Q: A cysteine lies among leucines and other nonpolar residues at this site on an IrrE N-terminal-like domain-containing protein from Bifidobacterium, and the binder is a nanobody.

The target's sequence is: MIPITPGMSYERMSDTALAANPQLTIELAILPGDIAGVCCPSLDTILIDQRQTDTRKRCALAHELVHYRHGDDTTSGWAGAKAEHRCRRQTALLLVNPAEYAIAEAMYDGDVYRIAAELDVTTQIIHDWQHILREATAQTEQFV

The starting nanobody's sequence is: EVQLVESGGGLVQAGGSLRLSCVASGITLDEYESAWYRQPPGNERDWVATILFTVTKYADSVKGRFTVSRDNAKNTLYLQMNSLEPEDTATYYCWDKENDIWGQGTLVTVSS

Backbone model:
């Protein structure tokens, strides 16, 4: 269980994760290229690129915490397609409050950019959330 | 040819210092992760220090005594070893994670 909630700032998310994992370190660094974060489980270390906005940093940290929980090493660039798909799904589940999403979705008539801004997440998180919703609807119809 | 070559080992008295070098050829040392390991005589290879981008990490047994650094312009990884103890006697290896290659090792012997 990753003990973060959708409303947490980057700093609260970091503090909460460190309290739950005494051996973990979370550090800001300048990472090469467009790398937003890396997870090195063997060193109990997460690095987050410091040049990002607060919104991007909190999404990146949530993403790397999911990798850390699963023991995924991303220091070579990525953890593999299957691990990344799992991570994106779980990250969206951590960062999106369903009731707040439903309100924002109705308010902005499905505009992903405005919904993402309202919920203080990246558009990728909203796309991943919408994919989860489509899967849930399909499964419910299958069993009805 | 792709290789890592360590140097700087030798015999040193307890309390002394050595600086190990690891020069890469045929590859560029990764900005991501490079590390030093050591193998004491008759024992398994133990982790010593890692440099991960700009962050350094150390085994508890060497914290405060050893410093890892990297000079990307010279394609070289360094290990500064101070306050050496007999227990630091080992063959020291450098490792590049991206290419998963090891050097041949350099022997450090610390006499009491």
């Amino acid at each position: 269980m990753i003990p973060i909630t959708p409303g947490m700032s980057y700093e609260r998310m970091s503090d909460t994760a460190l309290a739950a994992n005494p051996q973990l370190t979370i550090e800001l660094a300048i990472l090469p290229g467009d790398i937003a974060g890396v997870c090195c489980p063997s060193l109990d270390t997460i690095l987050i690129d410091q040049r990002q906005t607060d919104t991007r940093k909190r999404c990146a940290l949530a993403h790397e915490l999911v990798h850390y929980r699963h023991g995924d090493d991303t220091t070579s660039g990525w953890a593999g397609a299957k691990a990344e798909h799992r991570c994106r799904r779980q990250t969206a589940l951590l960062l999106v409050n369903p009731a707040e999403y439903a309100i924002a979705e109705a308010m902005y008539d499905g505009d992903v950019y405005r919904i993402a801004a309202e919920l203080d997440v990246t558009t990728q998180i909203i796309h991943d959330w919408q994919h989860i919703l489509r899967e849930a609807t399909a499964q419910t119809e299958q069993f009805v | 040819e792709v290789q890592l070559v360590e140097s700087g080992g030798g015999l040193v008295q307890a309390g002394g210092s050595l600086r190990l070098s690891c020069v890469a050829s045929g590859i560029t040392l990764d900005e991501y992760e490079s590390a030093w390991y050591r193998q004491p005589p008759g024992n398994e290879r133990d982790w010593v220090a890692t440099i991960l981008f700009t962050v350094t990490k150390y085994a508890d047994s060497v914290k405060g005594r050893f410093t890892v650094s990297r000079d990307n312009a010279k394609n070289t990884l360094y290990l500064q070893m101070n306050s050496l103890e007999p227990e630091d006697t080992a063959t020291y290896y450098c490792w590049d994670k991206e290419n998963d290659i090891w050097g041949q090792g350099t022997l450090v012997t610390v006499s009491s």

What is the evidence here?

A: Every structure and binding effect is computed, not measured. Numbering runs sequentially along each chain. Each step makes substitutions in the parent, the best nanobody so far.

Q: If Glu33Asp+Lys57Arg is the only difference, does binding stay the same? In CDR1, Glu33 grazes target Cys40, Leu43 and Thr75. In CDR2, Lys57 hydrogen-bonds to target Thr25, forms a salt bridge with Glu27 and rests against Thr45.

A: No, predicted binding decreases, and no reliable pose emerges. Both charges are preserved, so reach or shape may matter, though neither substitution can be singled out.

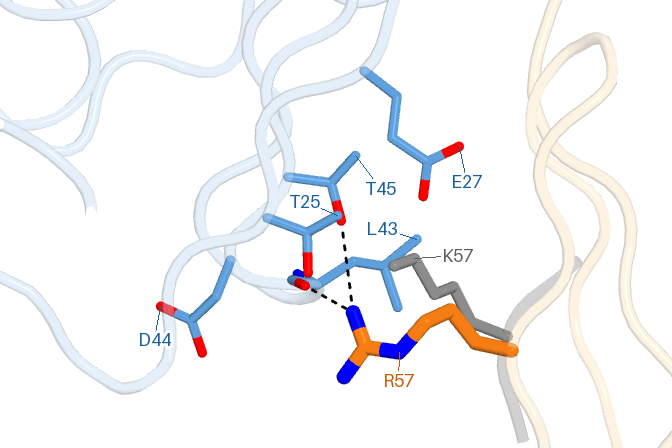
Lys57Arg near target Thr25, Glu27 and Thr45, with the old side chain gray, the new one orange and target residues blue. Here and below, any dashes link polar atoms that lie close in one sampled model; the text follows the consensus of the predictions, so the two can differ.

Q: Lys97, in CDR3, forms a salt bridge with target Asp73 and a hydrogen bond with Thr75. Does Lys97Gly cost anything?

A: Yes, the prediction loses binding, and the nanobody's placement is uncertain. Glycine has no side chain to supply either interaction, which probably explains the loss.

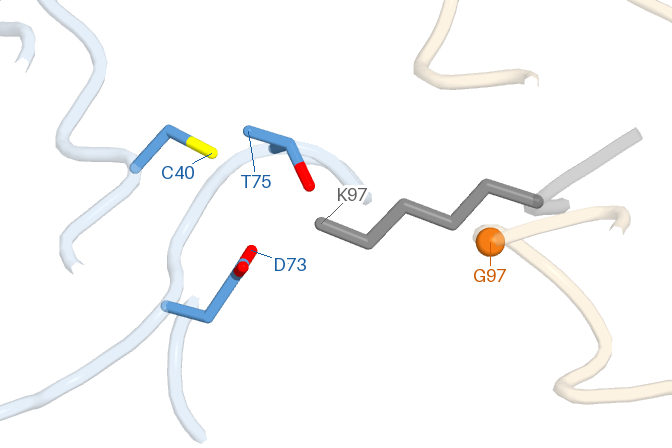
Lys97Gly beside target Asp73 and Thr75.

Q: Does Tyr32Leu+Lys97Leu make a weaker binder? Tyr32, in CDR1, lies against target Pro32 and Ile35, while Lys97 pairs with Asp73 and Thr75.

A: Yes, it is predicted weaker, with no dependable pose. An aromatic ring and a positive charge disappear together, and either could matter.

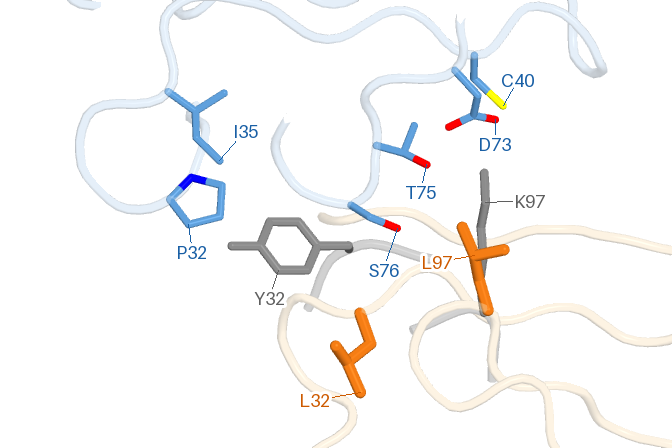
Tyr32Leu+Lys97Leu laid onto the parent's pose, near target Pro32, Ile35, Asp73 and Thr75.

Q: Ser34, in CDR1, makes no steady contact with the target. With Ser34Met alone, is binding unchanged?

A: No, computed binding falls and the pose is unresolved. Contacts do not explain this, though methionine's bulk might disturb neighboring nanobody residues.

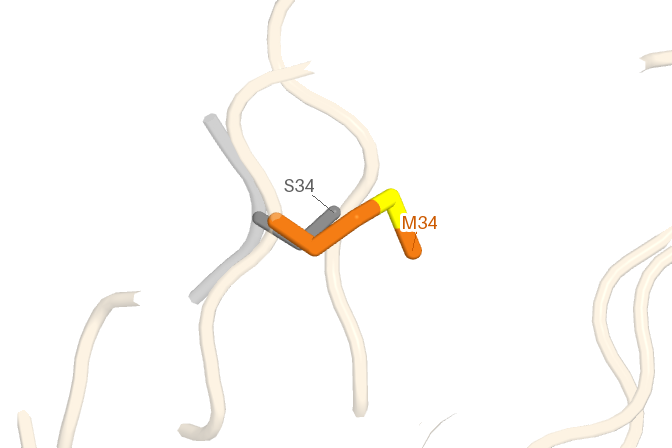
Ser34Met, with no target residue close enough to draw.

Q: Is there a cost to Tyr32Trp+Asn99Ser? Tyr32 touches target Pro32 and Ile35, and Asn99 in CDR3 has no lasting target contact.

A: No, it gains predicted binding and becomes the parent. Trp32 keeps those partners and adds target Val38 and Thr75, while Ser99 stays out of contact. The larger ring plausibly covers more nonpolar surface, but the substitutions are not tested separately. Elsewhere, nanobody Val55 trades target Leu47 for Thr45, nanobody Phe53 leaves target Val38, and framework Trp47 leaves target Leu43.

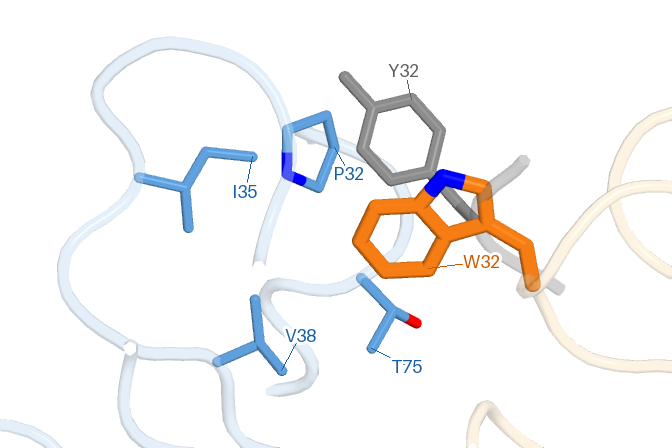
Tyr32Trp among target Pro32, Ile35, Val38 and Thr75.

Q: In this parent, Glu33 only brushes target Cys40 and Leu43. Does Glu33Ile weaken binding?

A: Yes, modelled binding is weaker, and no pose can be trusted. Isoleucine seems suited to those nonpolar neighbors, so the contacts offer little explanation.

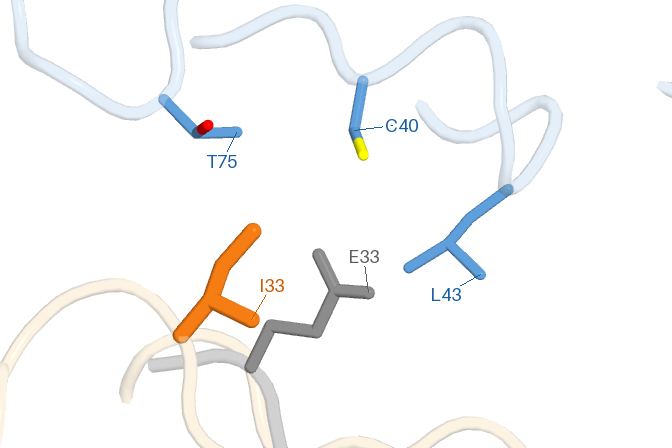
Glu33Ile near target Cys40, Leu43 and Thr75.

Q: Would binding stay the same with Thr28Ser+Lys97Gly? Thr28 in CDR1 has no steady target partner, while Lys97 still engages target Asp73 and Thr75.

A: No, it is predicted to drop sharply, without a settled pose. Lys97Gly is already unfavorable alone in the starting design, making it the likelier cause, though Thr28Ser may contribute.

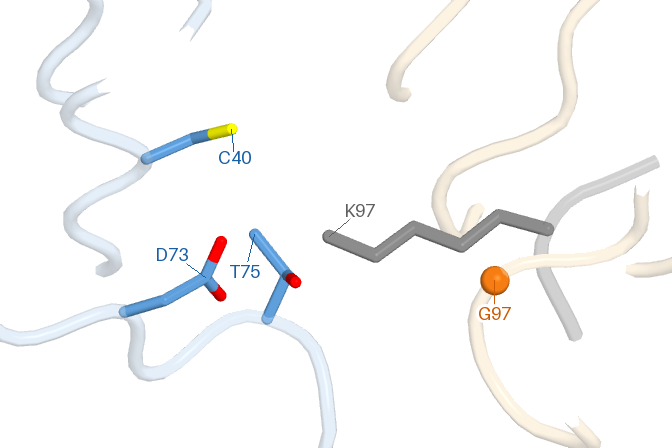
Lys97Gly near target Cys40, Asp73 and Thr75.

Q: Thr50, in CDR2, sits against target Leu43. Does Thr50Ser sacrifice any binding?

A: No, the predicted gain is large, and this becomes the parent. Ser50 still meets target Leu43, and nanobody Leu52 now reaches target Cys40. Removing a methyl group while keeping the hydroxyl may let the surfaces settle closer together.

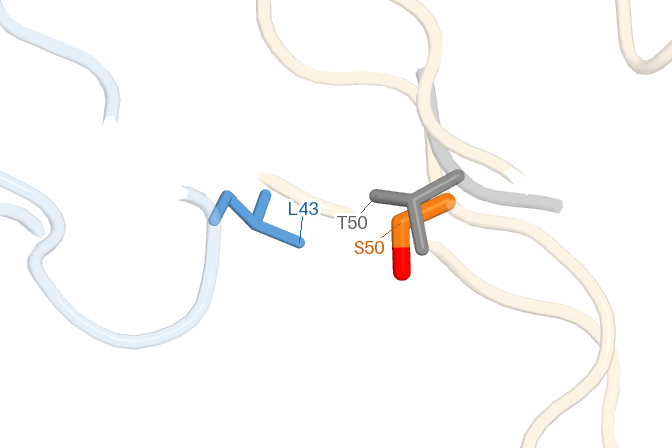
Thr50Ser next to target Leu43.

Q: Does Ser50Asp, at that same contact with target Leu43, make a weaker binder?

A: Yes, far weaker in the prediction. Asp50 still touches the leucine, but probably brings extra bulk and a poorly solvated charge against a hydrocarbon side chain. With threonine also behind serine, the position appears to favor something small and neutral.

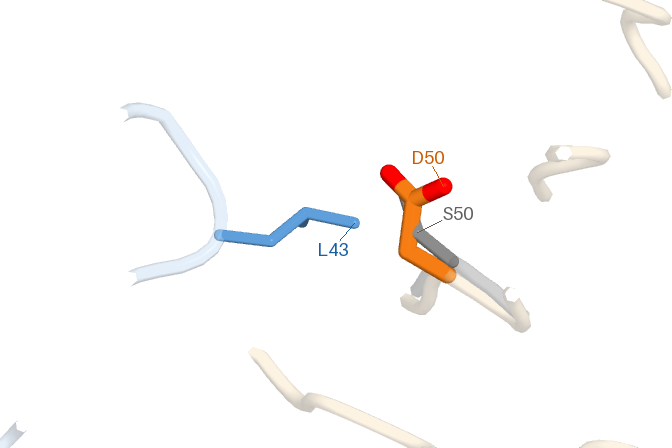
Ser50Asp next to target Leu43.

Q: Glu33 now rests against target Leu43. If Glu33Ile is the only change to the Ser50 parent, does binding hold?

A: No, computed binding decreases here too. Ile33 touches target Leu43 and Thr75, but nanobody Leu52 loses target Cys40. The branched side chain may disturb packing nearby, so an added contact need not mean a better fit.

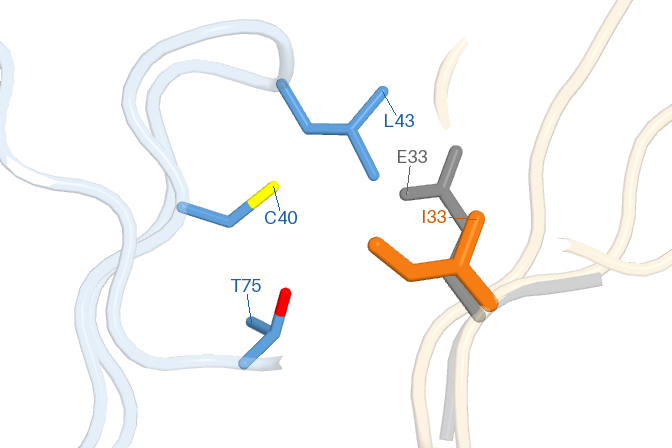
Glu33Ile in the Ser50 parent, beside target Cys40, Leu43 and Thr75.

Q: Lys57 now hydrogen-bonds to target Thr25 and the backbone of Leu43, and also leans on that leucine. Does Lys57Ile cost anything?

A: Yes, a great deal of predicted binding, and the pose becomes uncertain. Isoleucine offers hydrocarbon surface but lacks lysine's reach and amino group, so the lost hydrogen bonds are a likely cause.

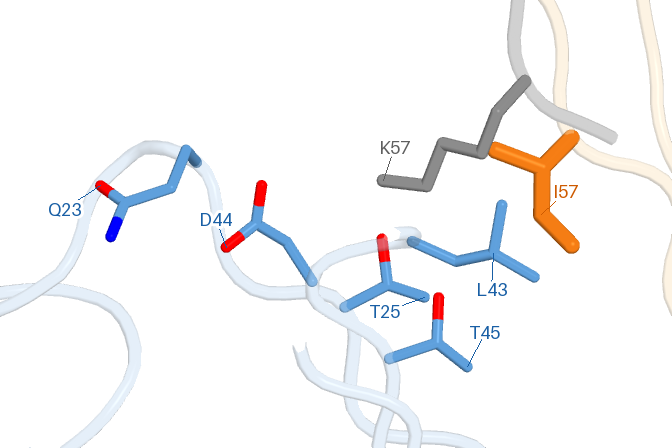
Lys57Ile near target Thr25, Leu43 and Thr45.

Q: Is the nanobody weaker with Lys97Leu alone, replacing the partner of target Asp73 and Thr75?

A: Yes, much weaker as modelled. Leu97 makes only glancing contact with Thr75, and the salt bridge and hydrogen bond are gone. Since leucine and glycine both lose ground, the charged tip seems to matter more than simply filling space.

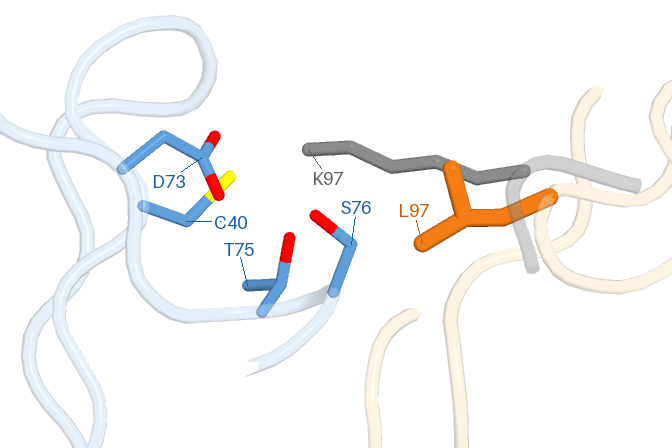
Lys97Leu beside target Asp73, Thr75 and Ser76.

Q: Leu52, in CDR2, nestles against target Cys40, Leu43 and Leu47. Does binding stay the same with Leu52Val?

A: No, predicted binding falls steeply. Val52 retains only target Leu43. Valine is nonpolar too, but apparently too short to span this hydrophobic patch.

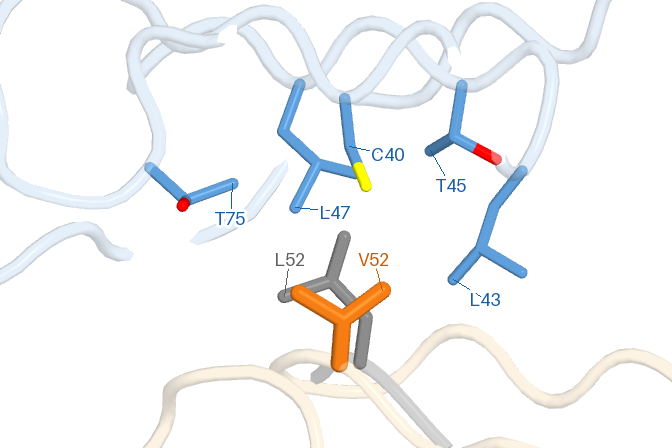
Leu52Val among target Cys40, Leu43 and Leu47.

Q: Does Leu52Lys+Val55His carry a cost? Leu52 covers that patch, while Val55 in CDR2 lies against target Thr25, Glu27 and Thr45.

A: Yes, the computed loss is large, with no credible pose. Lysine would put a charge among nonpolar residues, and histidine might crowd the target's strands. Their shares cannot be separated.

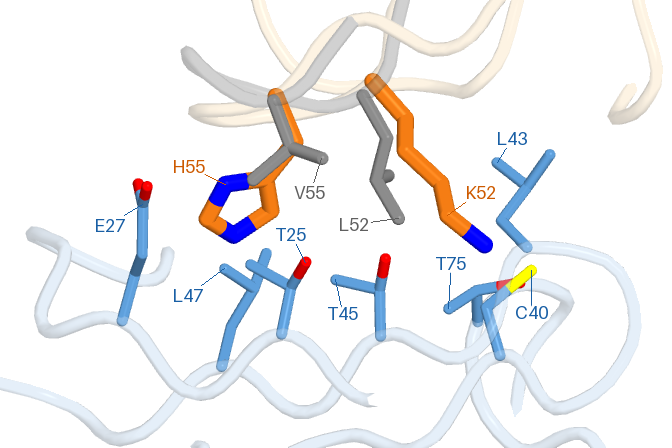
Leu52Lys+Val55His laid onto the parent's pose, near target Thr25, Glu27, Cys40, Leu43, Thr45 and Leu47.

Q: Does Leu52Thr+Phe53Tyr weaken the binder? Leu52 meets target Cys40, Leu43 and Leu47, and its CDR2 neighbor Phe53 meets target Leu31, Pro32 and Leu47.

A: Yes, greatly by prediction, and the complex has no clear arrangement. Both substitutions bring hydroxyls to a nonpolar surface. Threonine is also short like valine, which might suffice, so tyrosine's own effect is unknown.

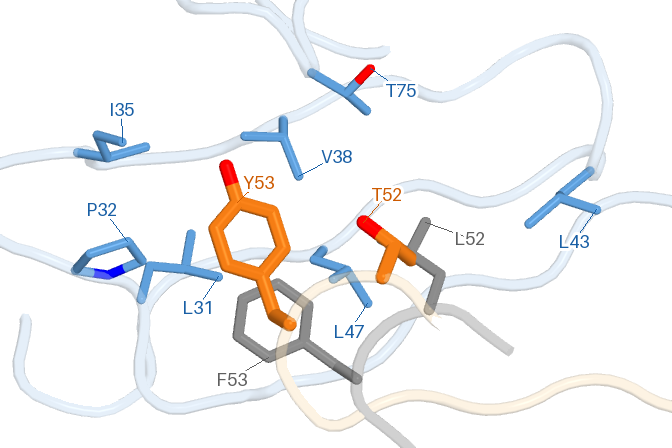
Leu52Thr+Phe53Tyr near target Leu31, Pro32, Leu43 and Leu47.

Q: With only Val55Pro, at the contact with target Thr25, Glu27 and Thr45, is binding maintained?

A: No, it is expected to fall a long way, and the pose is undetermined. Proline restricts the backbone and removes its amide hydrogen, which could distort the loop carrying nanobody Leu52 and Phe53.

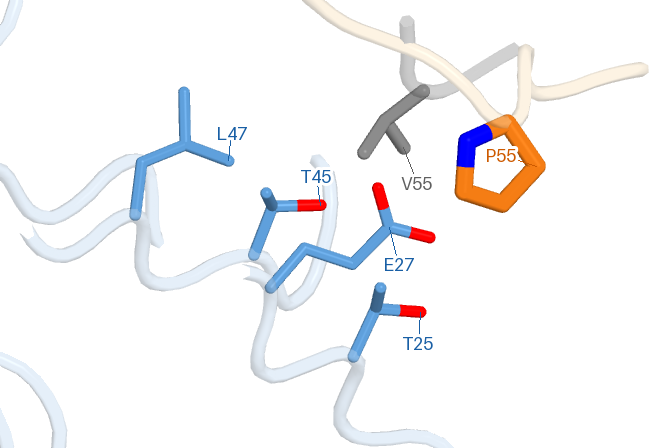
Val55Pro laid onto the parent's pose, near target Thr25, Glu27 and Thr45.

Q: Does Leu52Ile give up anything, where leucine touches target Cys40, Leu43 and Leu47?

A: Yes, predicted binding declines, though less than with valine. Ile52 keeps both target leucines but misses Cys40, while nanobody Phe53 picks up target Ala29. Isoleucine matches leucine in size but branches nearer the backbone, so shape appears to count too.

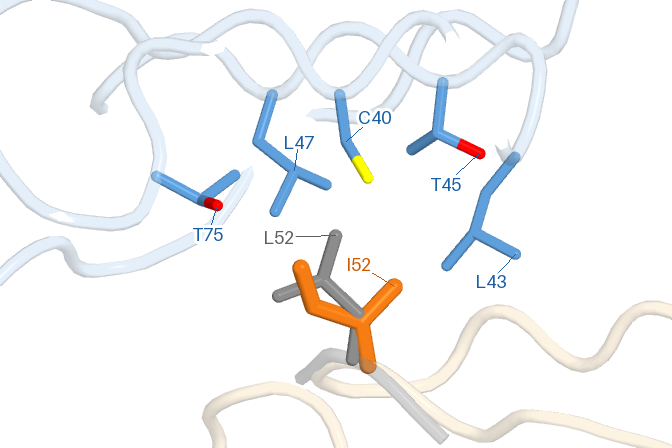
Leu52Ile among target Cys40, Leu43 and Leu47.

Q: Which design comes out best overall?

A: The one carrying Tyr32Trp+Thr50Ser+Asn99Ser, which has a confidently modelled interface and is predicted to bind far better than the start.

Its sequence is: EVQLVESGGGLVQAGGSLRLSCVASGITLDEWESAWYRQPPGNERDWVASILFTVTKYADSVKGRFTVSRDNAKNTLYLQMNSLEPEDTATYYCWDKESDIWGQGTLVTVSS

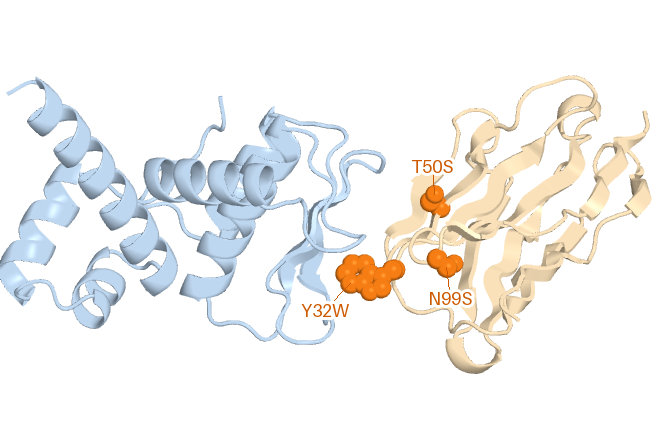
The whole final complex, with the target pale blue, the nanobody pale orange and side chains that differ from the start as orange spheres.

Q: What does this target want from a binder?

A: The predictions favor closely fitted nonpolar side chains flanked by lysines. Nanobody Leu52 spans target Cys40, Leu43 and Leu47, with small, neutral Ser50 beside target Leu43. Aromatic Trp32 and Phe53 cover the surface around target Pro32, although neither ring is tested alone. Nanobody Val55 lies against the target's strands, where Thr54 hydrogen-bonds to target Glu27. Lys97 supplies a positive charge for target Asp73 and a hydrogen bond for Thr75, while Lys57 donates hydrogen bonds to target Thr25 and the Leu43 backbone.

In the nanobody, the predictions argue against replacing either lysine with a nonpolar residue, shortening or reshaping Leu52, and putting a negative charge at position 50. They also disfavor proline at 55, isoleucine at 33 and methionine at 34.